Design review of an antibody Fv against a DUF2321 domain-containing protein

The binder covered a surface of loops on a DUF2321 domain-containing protein from Gammaproteobacteria, where hydrophobic side chains and cysteines lay among charged residues. All structures and effects described here came from computer prediction, and none was confirmed by experiment.

Target sequence: MGHYDIQQVCLNGHQVTANYSSSPEFTRDFCATCGEKTITRCPSCNHHIPGEYQVSGAFYVGTTDTPEYCEHCGAAFP

Starting Fv: VH: EVQLLESGPGLVKPSQTLSLTCTVSGGSVSSSTVAWSWIRQHPGKGLEWIGYIFYTGRTSYNPSLKSRVAMSVDTSKNQFSLTLSSVTAADTAVYYCARIPRKDDPRGIWGQGTLVTVSS VL: DIQMTQSPSSLSASVGDRVTIACRASQSILDDLNWYQQKPGKAPKLLIYAASSLESGVPSRFSGSGSGTDFTLTISSVRPEDFATYFCQQDLYTPYTFGQGTKVDIK

A model of the two together, with the target as the first chain:
């Protein structure tokens, strides 16, 4: 069965990682690109931002886009 | 272990520039993904965040002070600094330097503080 | 700016009491909330980061809870060394802001 990882983005919309749980070595509290604080949850509804979809035993070569809007509540990300 | 110590003049005359330096020991001021902050506390009052400087040199300042404040990093001396121009008696406070805590390295370390008095 | 409101502003407690301090943010700060302890003449000391995570060396009688806008610091059984002023602080949105403080005094 598959599940979504968590995406970490900065407050200016730069993606830090799409694999927050599975690859914690790539997580950052401050964006390396712009220095802004990073988040893993929507500030409006507190739901986690979905990261890379992961399936046991499957290889995924696609990318996970940085969202413009929260999938759960529809609020725009900063 | 990382330690921070504030230094600078304890007395500054009105309209002058307050200058403070924070010396970092037991760690590097250039440590990646670290932000260094200044906070002040007026006598008998709460805490006011002044700003931070990111290891890249990027700054973020409290808008209430932005026109008068500047921060910098000196990697050769392992220090970061604060200047506050055009001071008045309202700038009298204990000034702290601090490391901002991080989820992957939560050490939220503060210096001991230095009192700066603005008086004629 | 995000206003942080603490309640109560002061309280009195006896050794062994359970102490609860509330902190409310004017808008969601997710879990980016820190709790500090400050004794007279000393720098603030970090107790709790990320709303509920205990800083190294802090006794387990301290705990934090909450997310979004409503946060709580709890001291399960107050000890004499816990009489101090406590501040919450958000560190998600600049300018970072502090609560006005809660003074905990001995009864």
């Amino acid at each position: 069965m598959g599940h979504y990882d968590i995406q970490q983005v900065c407050l200016n919309g730069h993606q830090v990682t799409a694999n927050y749980s599975s690859s914690p070595e790539f997580t950052r509290d401050f964006c390396a690109t712009c220095g802004e604080k990073t988040i893993t949850r929507c500030p409006s509804c507190n739901h986690h931002i979905p990261g890379e979809y992961q399936v046991s035993g499957a290889f995924y070569v696609g990318t996970t886009d940085t969202p413009e809007y929260c999938e759960h509540c529809g609020a725009a990300f900063p | 272990e990382v330690q921070l110590l504030e230094s600078g003049p304890g007395l500054v005359k009105p309209s002058q520039t307050l200058s403070l330096t924070c010396t970092v020991s037991g760690g590097s001021v250039s440590s990646s993904t670290v932000a260094w902050s200044w906070i002040r506390q007026h006598p008998g009052k709460g805490l006011e965040w002044i700003g931070y400087i990111f290891y890249t040199g990027r700054t973020s300042y409290n808008p209430s002070l932005k026109s008068r404040v500047a921060m910098s990093v000196d990697t050769s001396k392992n220090q970061f600094s604060l200047t506050l121009s055009s001071v008045t008696a309202a700038d009298t406070a204990v000034y702290y330097c601090a490391r901002i805590p991080r989820k992957d390295d939560p050490r939220g370390i503060w210096g001991q503080g230095t009192l700066v008095t603005v008086s004629s | 700016d995000i206003q942080m409101t603490q309640s109560p502003s002061s309280l009195s407690a006896s050794v062994g009491d359970r102490v609860t301090i509330a902190c409310r943010a004017s808008q969601s700060i997710l879990d980016d909330l820190n709790w500090y302890q400050q004794k007279p003449g000393k720098a603030p000391k970090l107790l709790i980061y990320a709303a509920s995570s205990l800083e190294s060396g802090v006794p387990s009688r301290f705990s934090g809870s909450g997310s979004g806008t409503d946060f709580t610091l709890t001291i399960s059984s107050v000890r004499p060394e816990d009489f101090a002023t406590y501040f919450c602080q958000q560190d998600l949105y600049t300018p970072y802001t502090f609560g006005q403080g809660t003074k905990v005094d001995i009864k």

Residues are numbered sequentially along each chain, not by an antibody convention. The heavy chain covered the stretch from target R28 to G35, with heavy-chain A35, Y52, F54 and I100 gathered around target F30. Light-chain D32 and D91 paired with target K37, light-chain L92 and Y93 lay against target L11, and light-chain L30 rested on target I39, R41 and P43. Each variant was made from, and compared with, the best design so far, called the template.

Heavy-chain R58I, in CDR-H2, increased predicted affinity. Both arginine and isoleucine lay against target C34, so a compact hydrophobic side chain probably suited that cysteine better than a long, charged one. Heavy-chain Y52 lost its contact with target F30 in this model. The variant became the template.

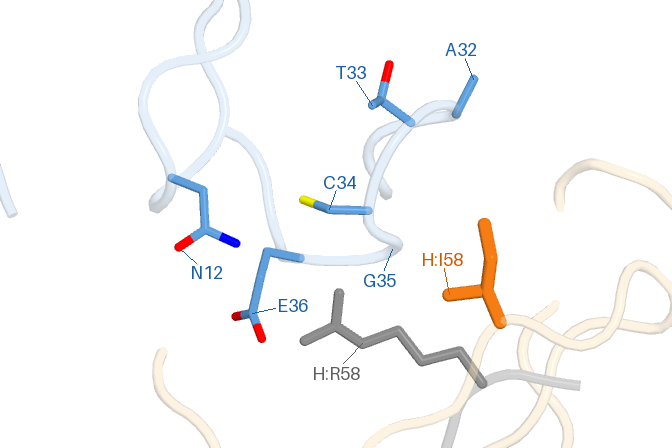
Heavy-chain R58I near target T33, C34 and G35, with the old side chain in gray, the new one in orange and target residues in blue. These views use one predicted model apiece and draw its polar contacts as dashes; the text follows the consensus of the predictions, so the two can differ.

Light-chain Y93L, in CDR-L3, was predicted to be strongly deleterious. The tyrosine had rested against target L11, whereas the leucine variant could not be placed reliably on the target. Hydrophobic character alone apparently did not replace the aromatic ring, and the tyrosine stayed.

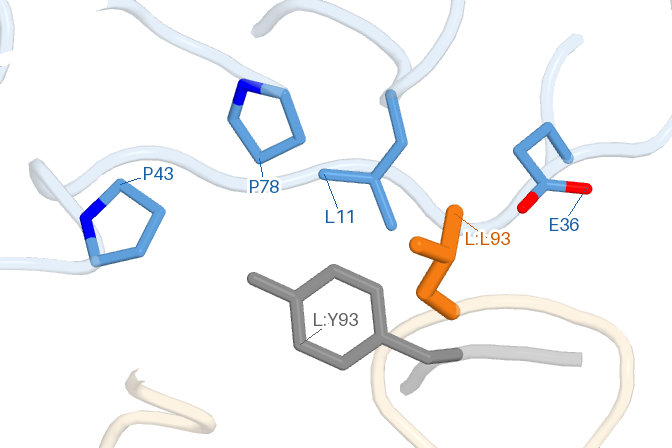
Light-chain Y93L with target L11, E36 and P43.

Heavy-chain S32D, in CDR-H1, was expected to enhance affinity. The serine had formed a backbone hydrogen bond to target R28. Aspartate kept that bond and added a salt bridge to the same arginine, the likely source of the gain. This substitution joined R58I in the template.

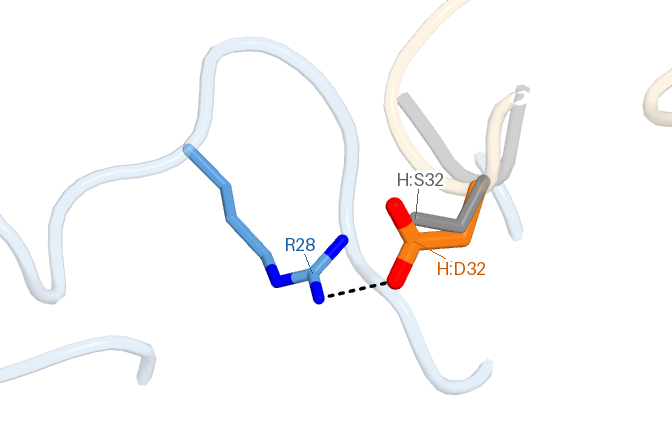
Heavy-chain S32D beside target R28.

Heavy-chain A35T, in CDR-H1, ranked far lower than the template and was dropped. Alanine had sat directly against target F30, and with threonine the prediction gave no dependable binding arrangement. A branched, partly polar side chain may have fitted poorly beside the phenyl ring, though there were no reliable new contacts to confirm this.

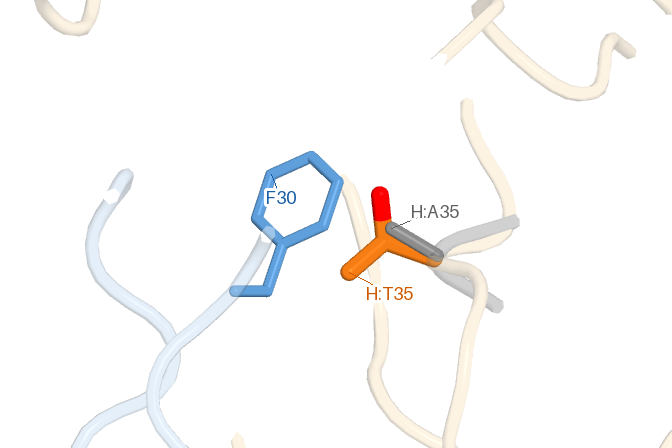
Heavy-chain A35T, laid onto the earlier design's pose, with target F30.

Heavy-chain I100V, in CDR-H3, was predicted to be neutral. Valine still reached target F30, as isoleucine had, which suggested that this side of the ring tolerated a slightly smaller hydrophobic neighbour. The template kept isoleucine.

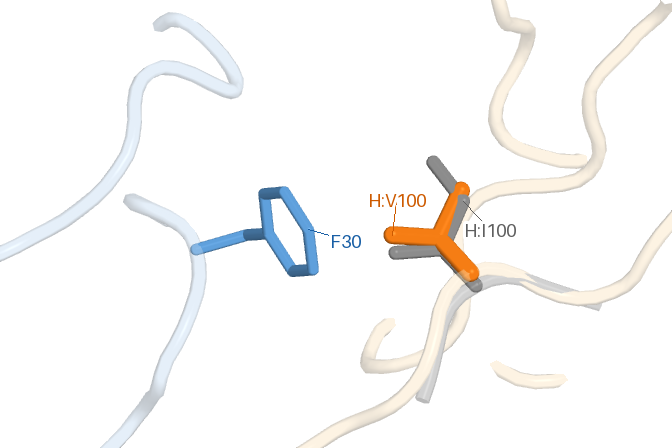
Heavy-chain I100V next to target F30.

Light-chain D32E, in CDR-L1, left predicted affinity about the same and was not adopted. The longer glutamate preserved the salt bridge to target K37, so the charge seemed to matter more than the exact reach. Elsewhere, heavy-chain K103 no longer leaned on target D29, at no evident cost.

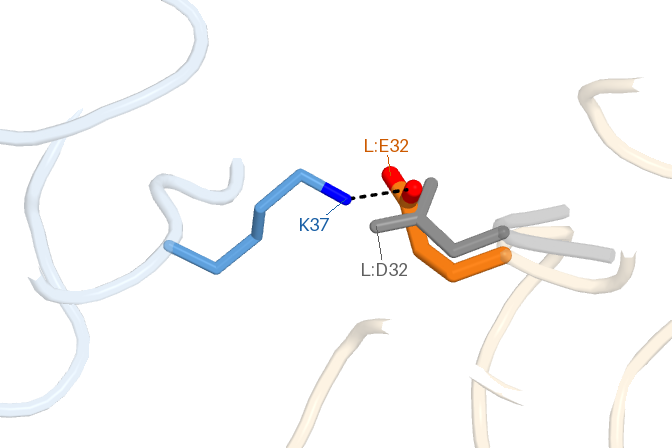
Light-chain D32E with target K37.

With heavy-chain I58T, predicted affinity decreased sharply. Isoleucine had fitted against target C34, which the smaller, more polar threonine only grazed. Heavy-chain T33 and F54 gained contacts with target R28 and C31, respectively, while heavy-chain D32 lost its backbone hydrogen bond to target R28. Taken with the arginine result, this suggested that the position needed enough nonpolar bulk to cover the cysteine. Isoleucine was retained.

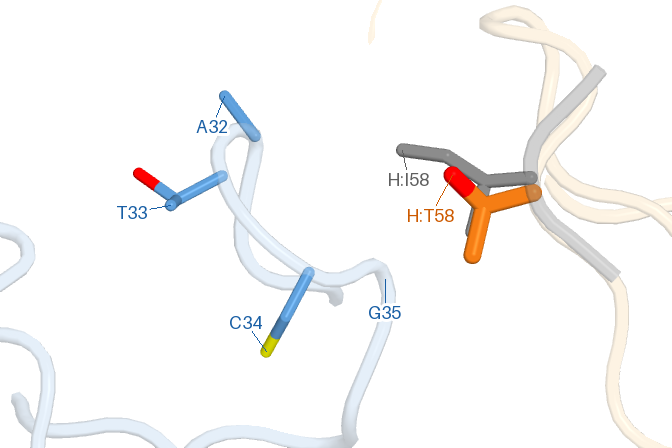
Heavy-chain I58T alongside target A32, T33, C34 and G35.

Light-chain L30N, in CDR-L1, was expected to reduce affinity greatly. Leucine had covered target I39, R41 and P43, but asparagine merely brushed target R41, C42, P43 and N46. Heavy-chain K103 also lost its packing against target D29. A polar amide was probably a poor match for the nonpolar isoleucine and proline surfaces, and leucine remained.

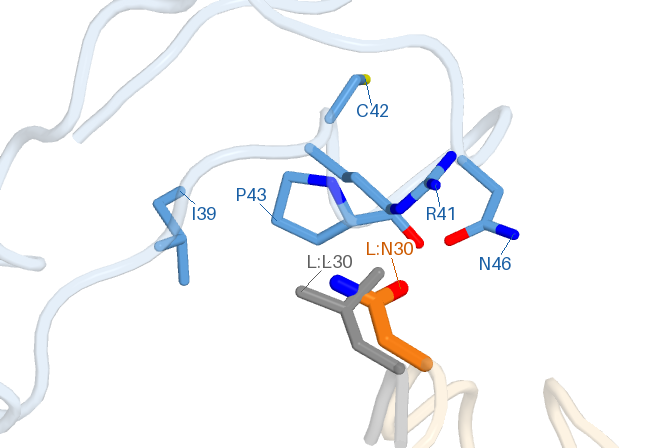
Light-chain L30N among target I39, R41, C42, P43 and N46.

Heavy-chain A35M was predicted to be harmful and was set aside. Methionine kept alanine's contact with target F30 and extended to target G35, but heavy-chain F54 came away from target F30, and heavy-chain K103 stopped resting on target D29. The longer side chain may have disturbed its neighbours around the ring. Both replacements pointed to a preference for alanine, although size alone could not explain why threonine fared worse than methionine.

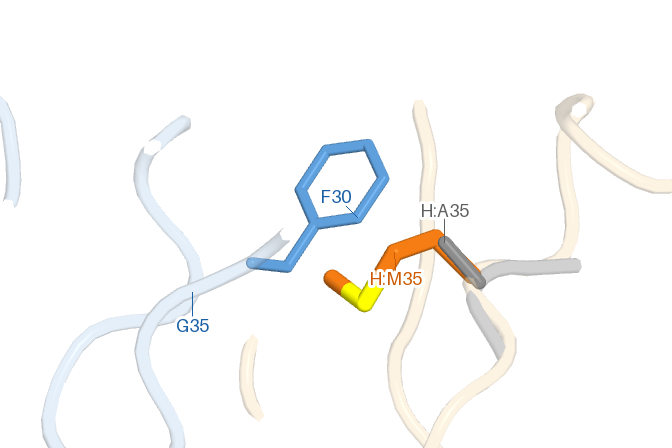
Heavy-chain A35M with target F30 and G35.

Heavy-chain T33I, in CDR-H1, ranked about level with the template. Threonine made only glancing contact with target R28 and F30 in the template, and isoleucine did the same. The added hydrophobicity apparently found nothing to engage, so the substitution was not carried forward.

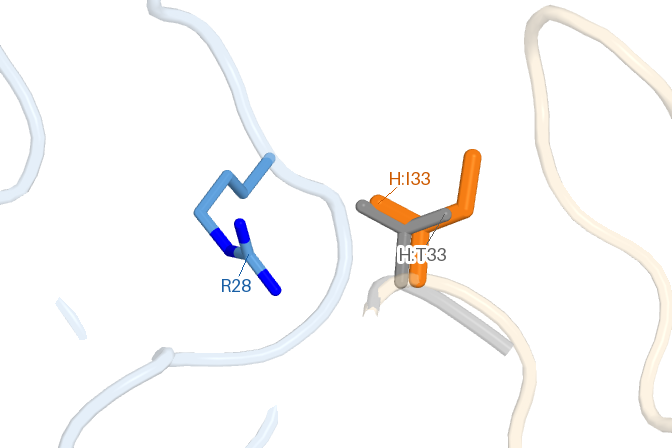
Heavy-chain T33I near target R28.

Light-chain Y93I brought a large decrease in predicted affinity and was discarded. Isoleucine scarcely reached target L11, against which tyrosine had been well seated. Since leucine had also fared badly, the length or flat face of the tyrosine ring seemed important, though a role for its hydroxyl was not ruled out.

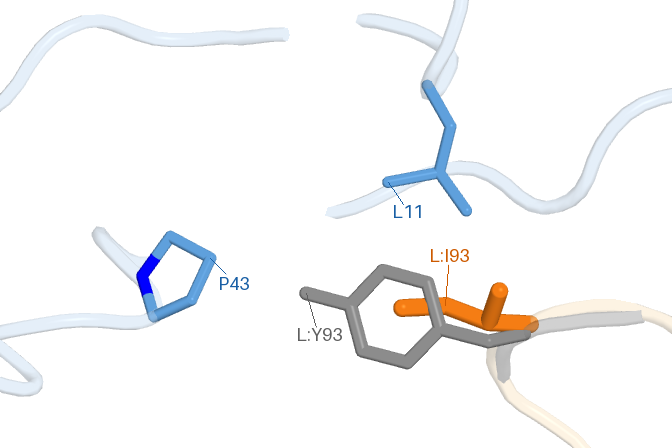
Light-chain Y93I beside target L11 and P43.

Heavy-chain T33W was predicted to be harmless but offered no gain. Where threonine had only skimmed the surface, tryptophan lay against target R28 and A32, and heavy-chain R102 picked up a contact with target F30. Heavy-chain D32, however, lost its backbone hydrogen bond to target R28. These changes may have offset one another, and the template was unchanged.

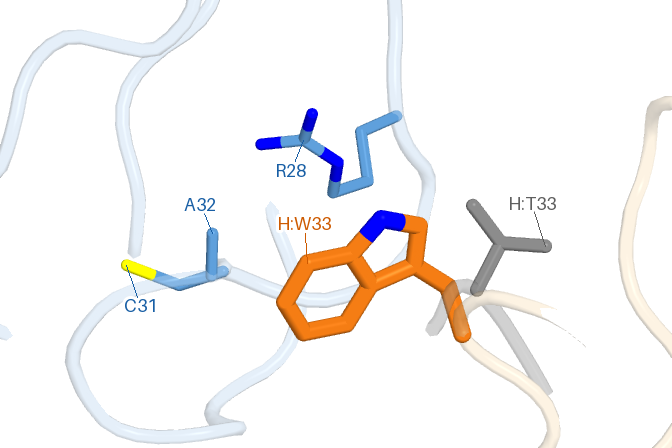
Heavy-chain T33W with target R28, C31 and A32.

Light-chain L92Y, in CDR-L3, ranked much lower. Leucine had nestled against target L11 and K37 in the template, while the tyrosine variant yielded no trustworthy model of the complex. The rigid ring was perhaps too large for that space, although no new contacts were available to show it. Leucine was kept.

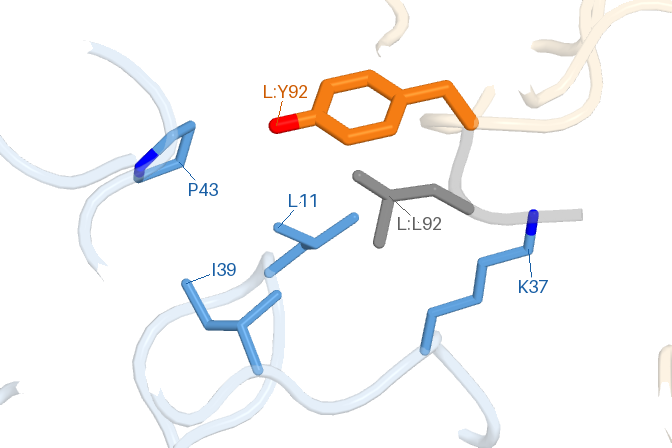
Light-chain L92Y among target L11, K37, I39 and P43.

Heavy-chain Y52H, in CDR-H2, was expected to have little effect on affinity. In the template, tyrosine contacted target F30 and hydrogen-bonded to the backbone of target G35, whereas histidine made only marginal contact with either. The contacts did not explain why this loss cost so little. The template retained tyrosine.

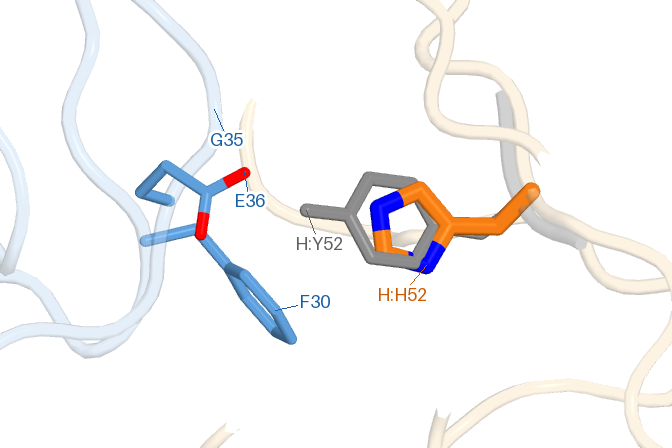
Heavy-chain Y52H near target F30, G35 and E36.

Light-chain Y96T, in CDR-L3, was predicted to be deleterious and was not kept. Tyrosine had lightly touched target F30 and K37, and threonine had no consistent contact with the target. Light-chain T94 gained a hydrogen bond to target E36, while heavy-chain K103 lost its packing against target D29. The ring may have supported the surrounding loops, since its faint target contacts hardly accounted for the result.

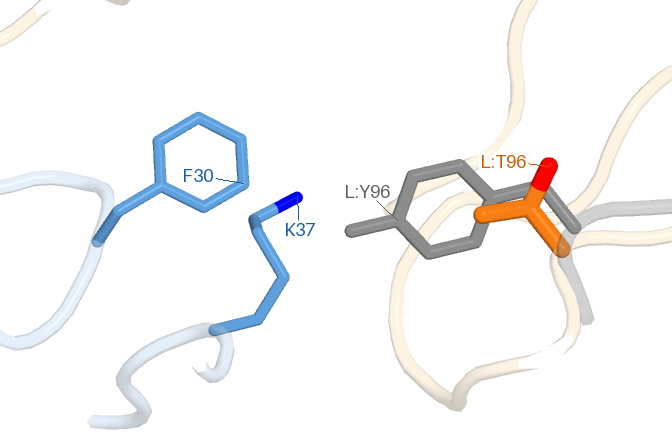
Light-chain Y96T with target F30 and K37.

Heavy-chain T33D increased predicted affinity. In place of threonine's glancing contacts, aspartate settled against target R28 and D29, formed a salt bridge with the arginine and hydrogen-bonded to the backbone of target D29 and F30. These polar interactions, absent with isoleucine and tryptophan, probably outweighed its closeness to the negative charge of target D29. Heavy-chain D32 lost its backbone bond to target R28 and heavy-chain K103 its packing against target D29, but the like-charge approach of heavy-chain D104 to target D29 also disappeared. The variant became the template.

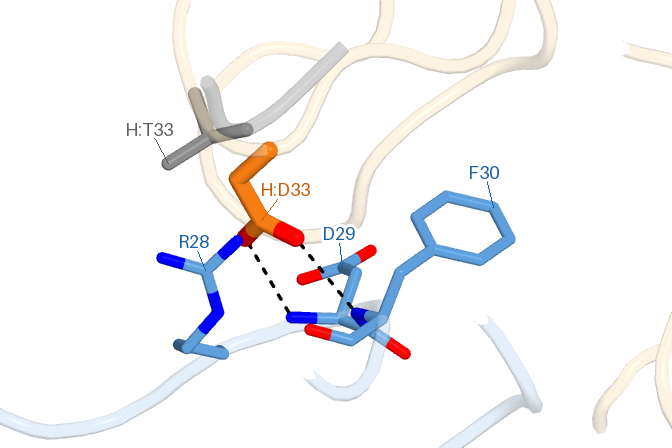
Heavy-chain T33D alongside target R28, D29 and F30.

Light-chain D32E, repeated on this new template, was again predicted to be neutral. Either acidic side chain formed the salt bridge with target K37, consistent with the flexible lysine accommodating both lengths. Aspartate stayed.

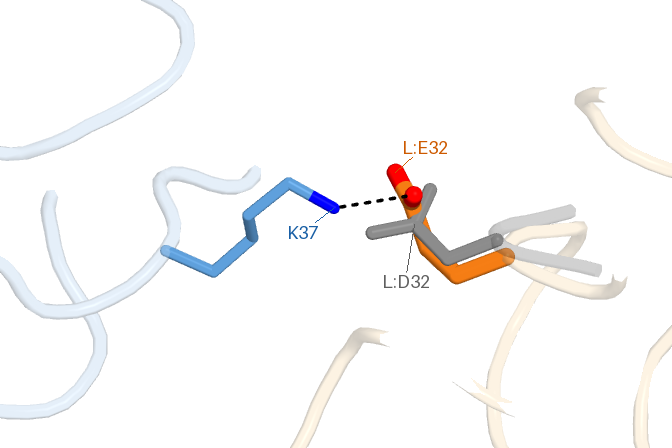
Light-chain D32E beside target K37.

The best design overall carried heavy-chain S32D/T33D/R58I with an unchanged light chain. It ranked far higher than the starting Fv, and its interface was predicted with moderate confidence.

Final Fv: VH: EVQLLESGPGLVKPSQTLSLTCTVSGGSVSSDDVAWSWIRQHPGKGLEWIGYIFYTGITSYNPSLKSRVAMSVDTSKNQFSLTLSSVTAADTAVYYCARIPRKDDPRGIWGQGTLVTVSS VL: DIQMTQSPSSLSASVGDRVTIACRASQSILDDLNWYQQKPGKAPKLLIYAASSLESGVPSRFSGSGSGTDFTLTISSVRPEDFATYFCQQDLYTPYTFGQGTKVDIK

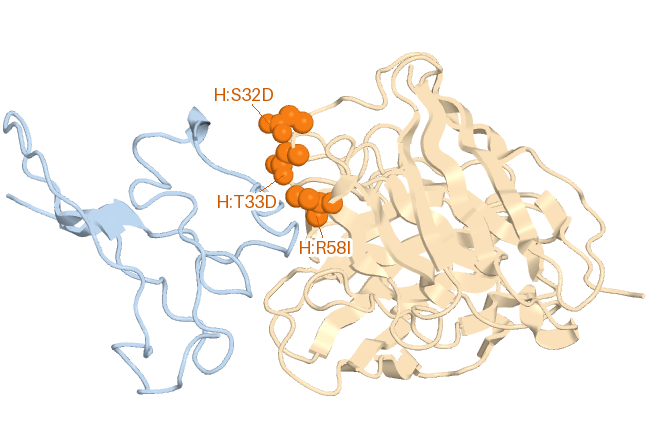
The whole final complex, with the target in pale blue, the binder in pale orange and the side chains of heavy-chain S32D/T33D/R58I as orange spheres.

The predictions favored acidic side chains opposite target R28 and K37. Aspartates at heavy-chain 32 and 33 each helped and each paired with target R28, the latter also reaching the neighbouring backbone, where hydrophobic replacements brought no gain. Target K37 was held by light-chain D91, which was not varied, and by either aspartate or glutamate at light-chain 32.

On the nonpolar surfaces, the predictions favored closely fitted shapes: isoleucine at heavy-chain 58 against target C34, leucine at light-chain 30 over target I39 and P43, and leucine and tyrosine at light-chain 92 and 93 against target L11. Around target F30 they preferred alanine at heavy-chain 35 and tyrosine at light-chain 96, while tolerating valine at heavy-chain 100 and histidine at heavy-chain 52. Heavy-chain F54 also lined that site but went untested. The changes to avoid, by these predictions, were enlarging heavy-chain A35, putting a bulky ring at light-chain 92, trading light-chain Y93 for an aliphatic residue, and placing small polar side chains at heavy-chain 58 or light-chain 30 and 96.